# Mutational analysis of a minibinder against bacterial ferredoxin

Target, a bacterial ferredoxin: MKINVLYFSPTGGTKRTAQHLAGALGGETLCTDLTVHPAQSAPADAAVIAVPSFGGRVPPLAAQRIRQLKGGGAPAVLLCVYGNRAYEDCLVELQDLASEAGFRVVAAVAAIAEHSIARQYAAGRPDAQDLARLSAFGEAIREKLACGELTEPELPGNRPYKPFGVLPMLPAPTGGCVSCGVCAKECPAQAIDPQDVSKVNKDACISCMRCIAVCPHSARQLPPEMLDVLSNKLAKVCADRKENELYL

Starting binder: SDFDFDDDDDDLEFLMELLSIIERRADSSSGSSESARVILRMLRLLLYMYRVHFRHSTSSESDDFLRRLRALIARVQRSFGSSSSSSAAALSIH

Co-folded model of the target and the binder:
Amino acid sequence: MKINVLYFSPTGGTKRTAQHLAGALGGETLCTDLTVHPAQSAPADAAVIAVPSFGGRVPPLAAQRIRQLKGGGAPAVLLCVYGNRAYEDCLVELQDLASEAGFRVVAAVAAIAEHSIARQYAAGRPDAQDLARLSAFGEAIREKLACGELTEPELPGNRPYKPFGVLPMLPAPTGGCVSCGVCAKECPAQAIDPQDVSKVNKDACISCMRCIAVCPHSARQLPPEMLDVLSNKLAKVCADRKENELYL
Amino acid sequence: SDFDFDDDDDDLEFLMELLSIIERRADSSSGSSESARVILRMLRLLLYMYRVHFRHSTSSESDDFLRRLRALIARVQRSFGSSSSSSAAALSIH
């Protein structure tokens, strides 16, 4: 069985989780990275379609790139990865996108990874317990696929989806910046000016934090005051360890 | 990346708290032109966040937020307008 692992993963948590889940499905895996550029999906027997949750929704660029896929009726496993706050309508939105793209949704997973902005929350996740749970989920999904029961799961969330209300958060260079341009090259939205990396197109930036994560000098950040307020607002909702979820 | 609260009240509370922190930073500032530039960049970002998310809001809290924000911008501009004219172009609020 050939499995196409399609992911939009600005800071890596979604990719890591998707690869582990796909490995537990068995067979040969092929990665299709949708993060920086649109990409063609290769023909496969099944797909894992993975996105992070931004404000309880699929990131707009991920949605755009998923719409361009040609699913050809292939079974799809949805994966939504979030930073221990909530994923809200992300799974039902991803279900609609995958179905529009011609996939047959047969399972979905909501999984936790380290929060991409306030990284103290869910720090180190997916951890060993998470990976064991994801392996068990992959085995259950493999059994469903082997039995030929391609029923679509019922997923949590609302239609219409909640408004996309992510506050724009624009990282900027710090004193250690050497103007190497890696952040501009790696930006999913091409929002950073390669001639002056301090210039960010506010209307294009999706606040994905990739430019922070990929800086080889760790010289890009959000204002510390903004991080402090964010961390305080998230403390209560992120306090309890949330668990990975499987929908069959 | 997942920074969101489910309703406008939580988002406005975030902006109000950030504004309060910037006000305290402005109050304790040495008045240097570099401090002013940092504070004004933060205030411009805060105004941009407000306009993107709340520009159709009619609540008294959002009106109070915008009033406080504009007053702080004007105060910081006056403080550094007397010390440096080179900052004037960078202080435009559009």
């Amino acid at each position: 069985m050939k499995i196409n692992v399609l992911y939009f993963s600005p800071t890596g948590g979604t990719k890591r989780t998707a690869q582990h889940l796909a490995g537990a499905l068995g067979g040969e895996t092929l990665c299709t990275d949708l993060t920086v550029h649109p990409a063609q999906s290769a023909p496969a027997d099944a797909a894992v379609i993975a996105v992070p949750s931004f404000g309880g929704r699929v990131p707009p660029l991920a949605a755009q790139r998923i719409r361009q896929l040609k699913g050809g009726g292939a079974p799809a496993v949805l994966l939504c990865v979030y930073g221990n706050r909530a994923y809200e309508d992300c799974l039902v939105e991803l279900q609609d996108l995958a179905s529009e793209a011609g996939f047959r949704v047969v399972a979905a997973v909501a999984a936790i990874a380290e929060h991409s902005i306030a990284r103290q929350y869910a720090a180190g996740r997916p951890d060993a317990q998470d990976l064991a749970r994801l392996s068990a989920f992959g085995e259950a999904i493999r059994e469903k696929l082997a039995c030929g029961e391609l029923t679509e799961p019922e997923l949590p969330g609302n239609r219409p989806y909640k408004p996309f209300g992510v506050l724009p958060m624009l990282p900027a260079p710090t004193g250690g910046c050497v103007s190497c341009g890696v952040c501009a090259k790696e930006c999913p939205a091409q929002a950073i000016d390669p001639q002056d990396v301090s210039k960010v197109n506010k209307d294009a930036c999706i606040s994905c934090m990739r430019c922070i994560a990929v800086c080889p000098h760790s010289a890009r950040q959000l204002p510390p005051e903004m991080l402090d307020v964010l961390s305080n607002k998230l403390a209560k909702v992120c306090a309890d360890r949330k668990e990975n979820e499987l929908y069959l | 990346s997942d920074f969101d609260f489910d309703d406008d009240d939580d988002d406005l509370e975030f902006l109000m708290e950030l504004l309060s922190i910037i006000e305290r930073r402005a109050d304790s500032s040495s008045g240097s032109s570099e401090s002013a530039r940092v504070i004004l960049r933060m205030l411009r970002l805060l105004l941009y966040m407000y306009r993107v998310h709340f520009r159709h809001s009619t609540s008294s809290e959002s009106d109070d937020f915008l009033r406080r924000l504009r007053a702080l911008i004007a105060r910081v501009q006056r403080s550094f307008g007397s010390s440096s004219s080179s900052s004037a172009a960078a202080l435009s609020i559009h």

All structures and binding effects described here, however plausible, are computed predictions rather than measurements.

## 1. Tyr48Trp

Tyr48Trp: essentially no change in predicted binding. In the binder's second helix, Tyr48 touches target Pro168 and Lys202 and hydrogen-bonds to Asp203 and the Lys202 backbone. Tryptophan gives up the hydrogen bonds but also reaches target Leu170, so added nonpolar contact may offset the loss. The starting binder remains the working design.

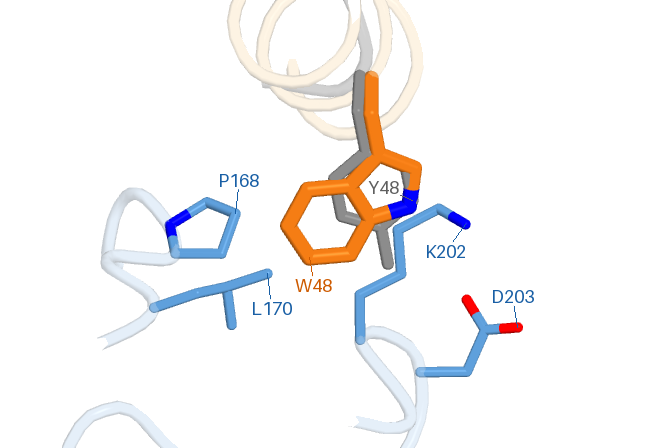
Tyr48Trp (old side chain gray, new orange) with target Pro168, Leu170, Lys202 and Asp203 (blue). Throughout, dashed lines are the polar contacts of just the one model drawn; some don't hold up in repeat predictions, and the text doesn't count them.

## 2. Asp11Ile

Put simply, Asp11Ile is predicted to make the binder stick far more tightly. Asp11, in the first helix, lies against target Leu167, whereas isoleucine makes no lasting contact. The binder shifts, and its Ser1 and Asp2 gain hydrogen bonds to the backbones of target Gly55 and Gly83, respectively. The benefit seems indirect: removing a charge beside a nonpolar residue may allow better seating. The mutation is carried forward.

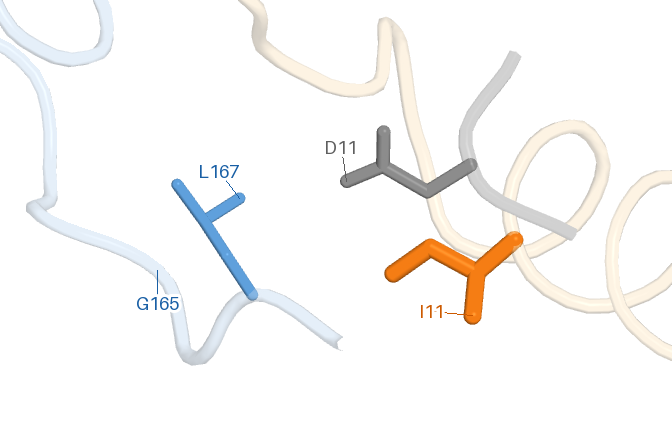
Asp11Ile with target Gly165 and Leu167.

## 3. Phe14Asn + Glu17Lys

In silico, Phe14Asn + Glu17Lys should lower affinity sharply. From the binder's first helix, Phe14 rests against target Pro168, Met226, Val229, Leu230 and Lys233, while Glu17 touches Val229. The variant cannot be placed reliably and is dropped. Removing an aromatic ring from this largely hydrophobic patch is a likely cause, although the charge reversal may contribute.

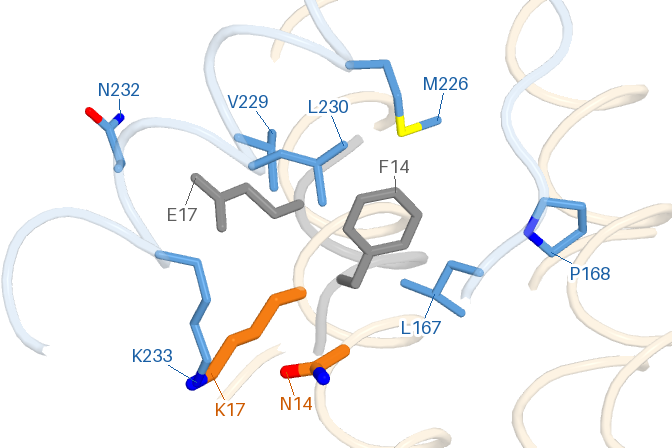
Phe14Asn + Glu17Lys with target residues including Pro168, Met226, Val229, Leu230 and Lys233.

## 4. Asp4Ser + Glu17Tyr

Per the model, binding after Asp4Ser + Glu17Tyr moves downward relative to the working design. In the binder's N-terminal loop, serine replaces a salt bridge to target Lys162 with a hydrogen bond, while Tyr17 keeps the contact with target Val229. The lost charge pairing may be responsible, but the mutations are not separated. Neither is kept.

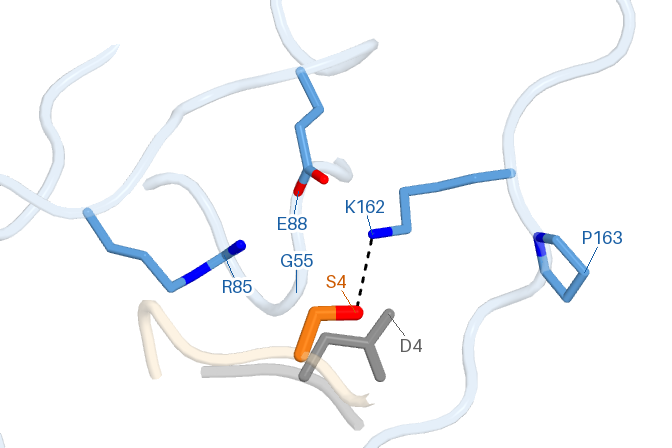
Asp4Ser with target Gly55, Arg85, Glu88, Lys162 and Pro163.

## 5. Asp4Pro

If Asp4Pro is applied, binding is expected to go down. Proline leaves target Gly55 and Lys162 for Leu230, Lys233 and Leu234, and binder Asp10 loses its salt bridge to target Lys233. The new nonpolar contacts apparently do not repay the lost charge pairs, and proline's rigid backbone may suit the loop poorly. Asp4 stays.

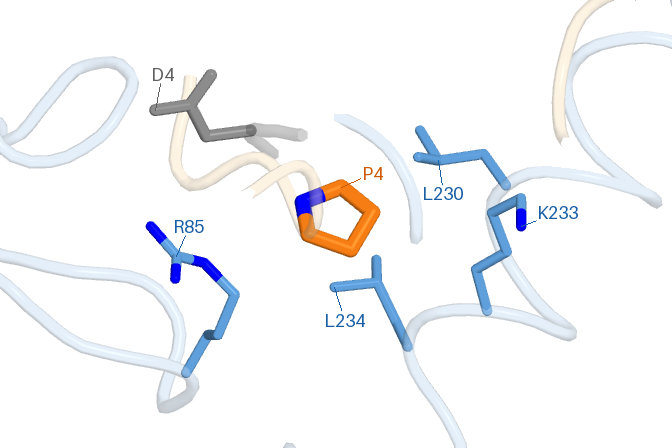
Asp4Pro, with the old binder overlaid on the new pose, and target Arg85, Leu230, Lys233 and Leu234.

## 6. Ile21Lys

On this prediction, Ile21Lys would make binding stronger. Ile21, in the binder's first helix, touches only target Glu225, while the longer lysine also reaches Asp228 and Val229. A flexible, positively charged side chain plausibly complements this acidic stretch of target helix. Lys21 joins the working design.

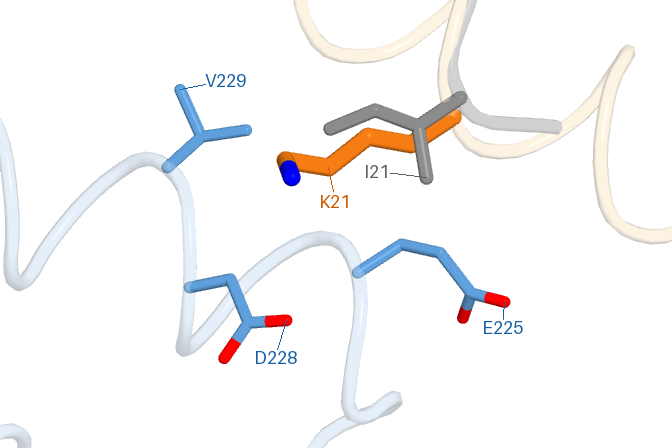
Ile21Lys with target Glu225, Asp228 and Val229.

## 7. Leu15Met + Leu45Asn

Leu15Met + Leu45Asn: a better binder, as modelled. Position 15, in the first helix, has no persistent target contact before or after. In the second helix, Asn45 retains leucine's contact with target Leu170 and adds a hydrogen bond to the backbone of target Pro168. That bond could explain the gain, though an indirect effect of Met15 cannot be excluded. Both are carried forward.

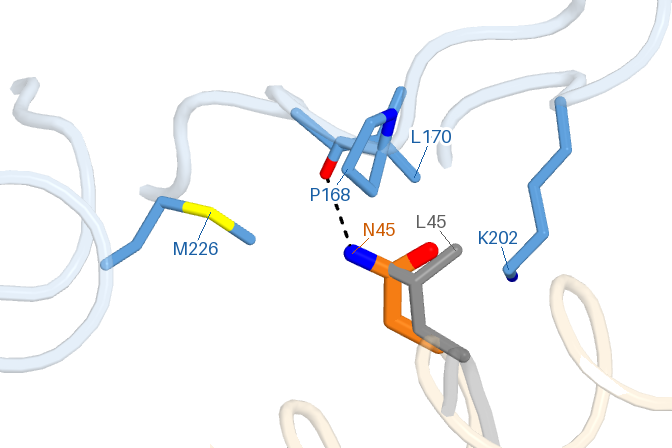
Leu45Asn with target Pro168, Leu170, Lys202 and Met226.

## 8. Lys21Arg + Ile22Asp

Put simply, Lys21Arg + Ile22Asp is predicted to make the binder stick far less tightly. In the working design, Lys21 now forms a salt bridge with target Asp228, and its neighbor Ile22 grazes target Glu225. No dependable binding arrangement emerges for the variant, which is discarded. Arginine preserves the positive charge, so repulsion between Asp22 and this acidic surface is a reasonable but unproven explanation.

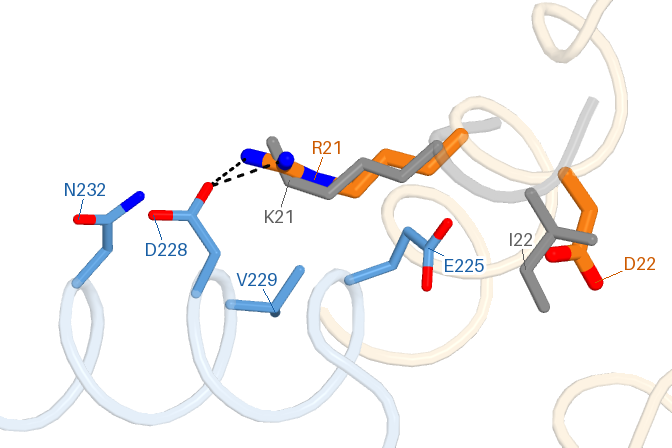
Lys21Arg + Ile22Asp with target Glu225, Asp228, Val229 and Asn232.

## 9. Glu17Gln + Met42Ser

In silico, Glu17Gln + Met42Ser should not appreciably alter affinity. Binder Gln17 still meets target Val229. In the binder's second helix, Met42 leans on target Pro223 and Glu225, whereas the small serine only brushes Pro223. Unless their effects cancel, neither the charge at 17 nor the bulk at 42 seems essential. The working design is unchanged.

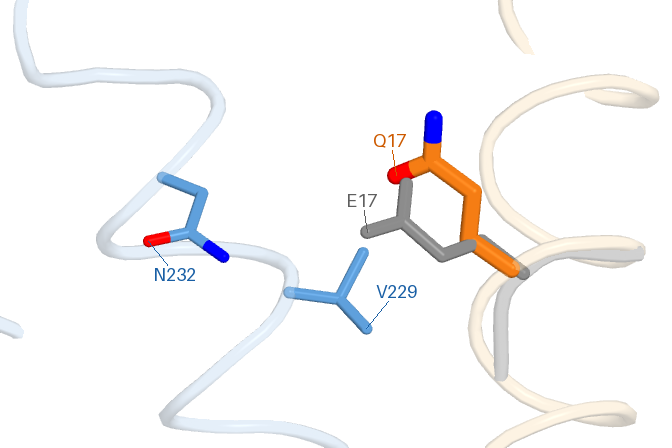
Glu17Gln with target Val229 and Asn232.

## 10. Gln77Lys

Per the model, binding after Gln77Lys moves neither clearly up nor down. This position lies in the binder's third helix, where neither side chain consistently reaches the target, so the added charge presumably has little to act on. The mutation is not retained.

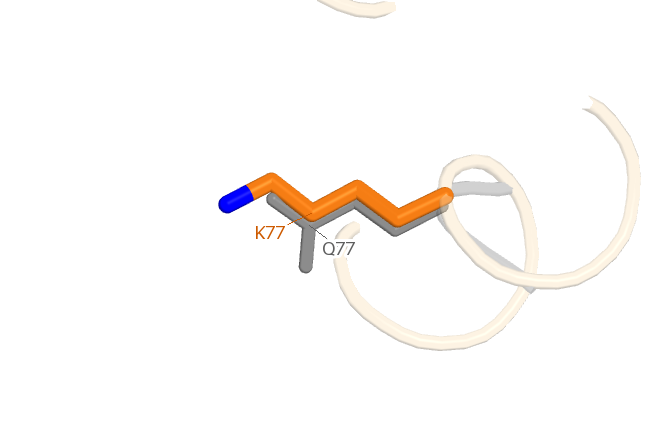
Gln77Lys, with no target residue near enough to be drawn.

## 11. Tyr48Leu

If Tyr48Leu is applied, computed binding stays roughly flat. Binder Tyr48 here contacts target Val166 and Lys202 and hydrogen-bonds to Asp203. Leucine forgoes that bond and sits against target Pro168, Leu170 and Lys202, as tryptophan does. Nonpolar contact again appears able to stand in for the hydrogen bond. Tyr48 stays.

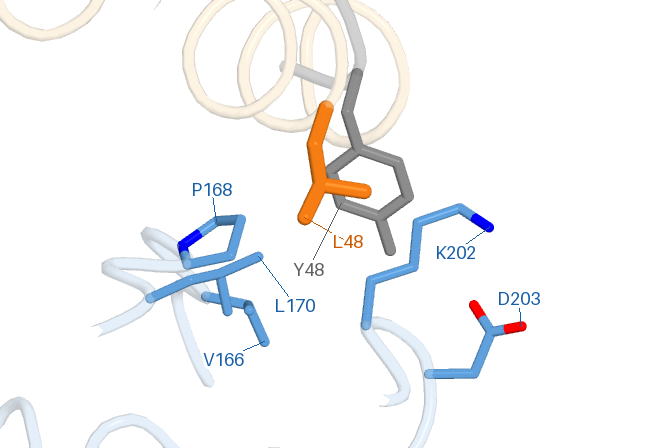
Tyr48Leu with target Val166, Pro168, Leu170, Lys202 and Asp203.

## 12. Asp10Asn + Arg25Lys

On this prediction, Asp10Asn + Arg25Lys would make binding weaker. Both lie in the binder's first helix. Lys25 preserves the salt bridge to target Glu225, but neutral Asn10 loses the one to target Lys233. That loss is the likelier cause, although lysine may be an imperfect substitute for arginine. The variant is set aside.

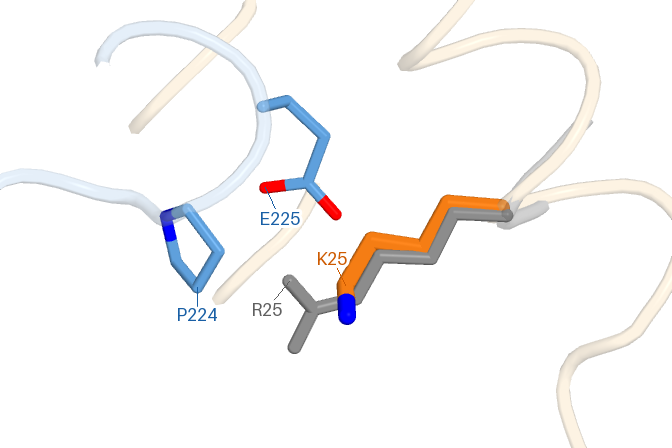
Arg25Lys with target Pro224 and Glu225.

## 13. Leu18Glu

Leu18Glu: a far worse binder, by prediction. Leu18, in the binder's first helix, nestles against target Glu225 and Met226. With glutamate, the binder's placement is too uncertain to assign contacts. A carboxylate is probably unfavorable between an acidic and a hydrophobic side chain. Leu18 is kept.

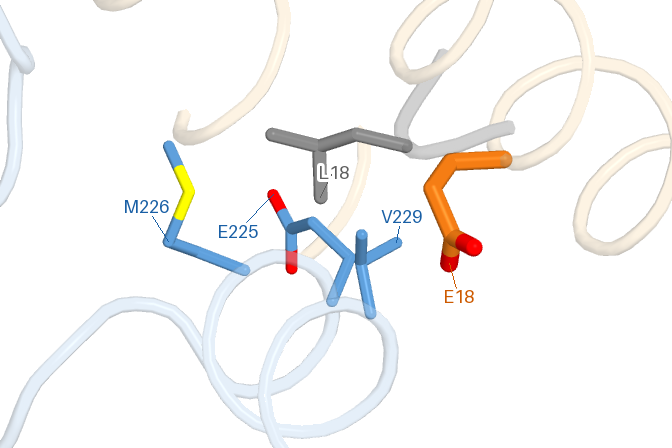
Leu18Glu with target Glu225, Met226 and Val229.

## 14. Asp2Tyr + Leu18Tyr

Put simply, Asp2Tyr + Leu18Tyr is expected to make the binder stick less tightly. In the binder's N-terminal loop, Asp2 hydrogen-bonds to the target backbone from Gly83 to Ala86 and forms a salt bridge with Arg85. Tyrosine instead lies against target Phe54, Ile206 and Ser207, and the pose shifts. Binder Tyr18 keeps leucine's partners, so losing the aspartate's network is the more probable cause, though it is not isolated. Neither mutation is adopted.

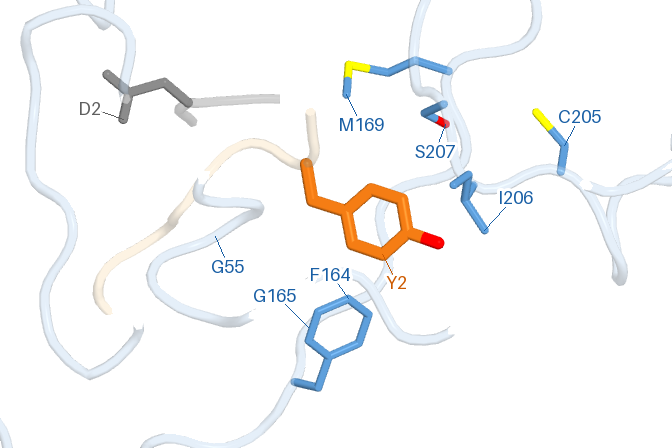
Asp2Tyr, with the old binder overlaid on the new pose, and target residues including Gly55, Ile206 and Ser207.

## Final design and target preferences

The best design carries Asp11Ile + Leu15Met + Ile21Lys + Leu45Asn and is predicted to bind far better than the starting binder.

Final sequence: SDFDFDDDDDILEFMMELLSKIERRADSSSGSSESARVILRMLRNLLYMYRVHFRHSTSSESDDFLRRLRALIARVQRSFGSSSSSSAAALSIH

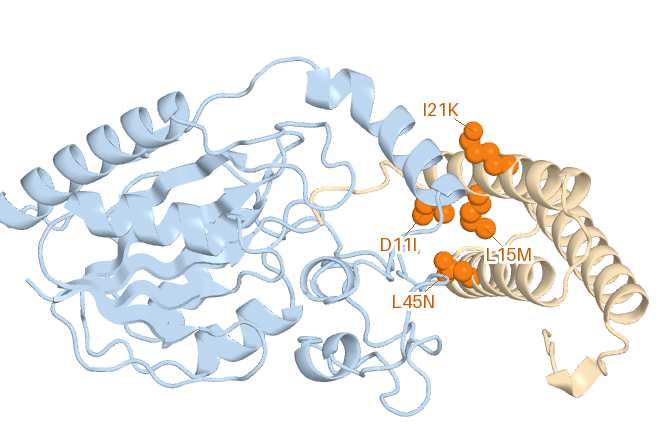
The final complex, with the target pale blue, the binder pale orange and side chains that differ from the start as orange spheres.

The predictions favor a hydrophobic center flanked by complementary charges. Binder Phe14 and Leu18 cover the target helix around Met226. On one side, binder Asp2 engages the target's Gly83 to Ala86 loop, and binder Asp4 and Asp10 pair with target Lys162 and Lys233. On the other, binder Lys21 and Arg25 pair with target Asp228 and Glu225. Isoleucine is strongly preferred to aspartate at binder position 11, and Asn45, which bonds to the target backbone, is favored together with Met15.

Binder position 48 accepts tyrosine, tryptophan or leucine, and positions 42 and 77 appear tolerant. The predictions argue against placing acidic residues at binder positions 18 or 22, making position 14 small and polar, or removing the aspartates at 2, 4 and 10, although the evidence for positions 2, 10, 14 and 22 comes only from paired mutations.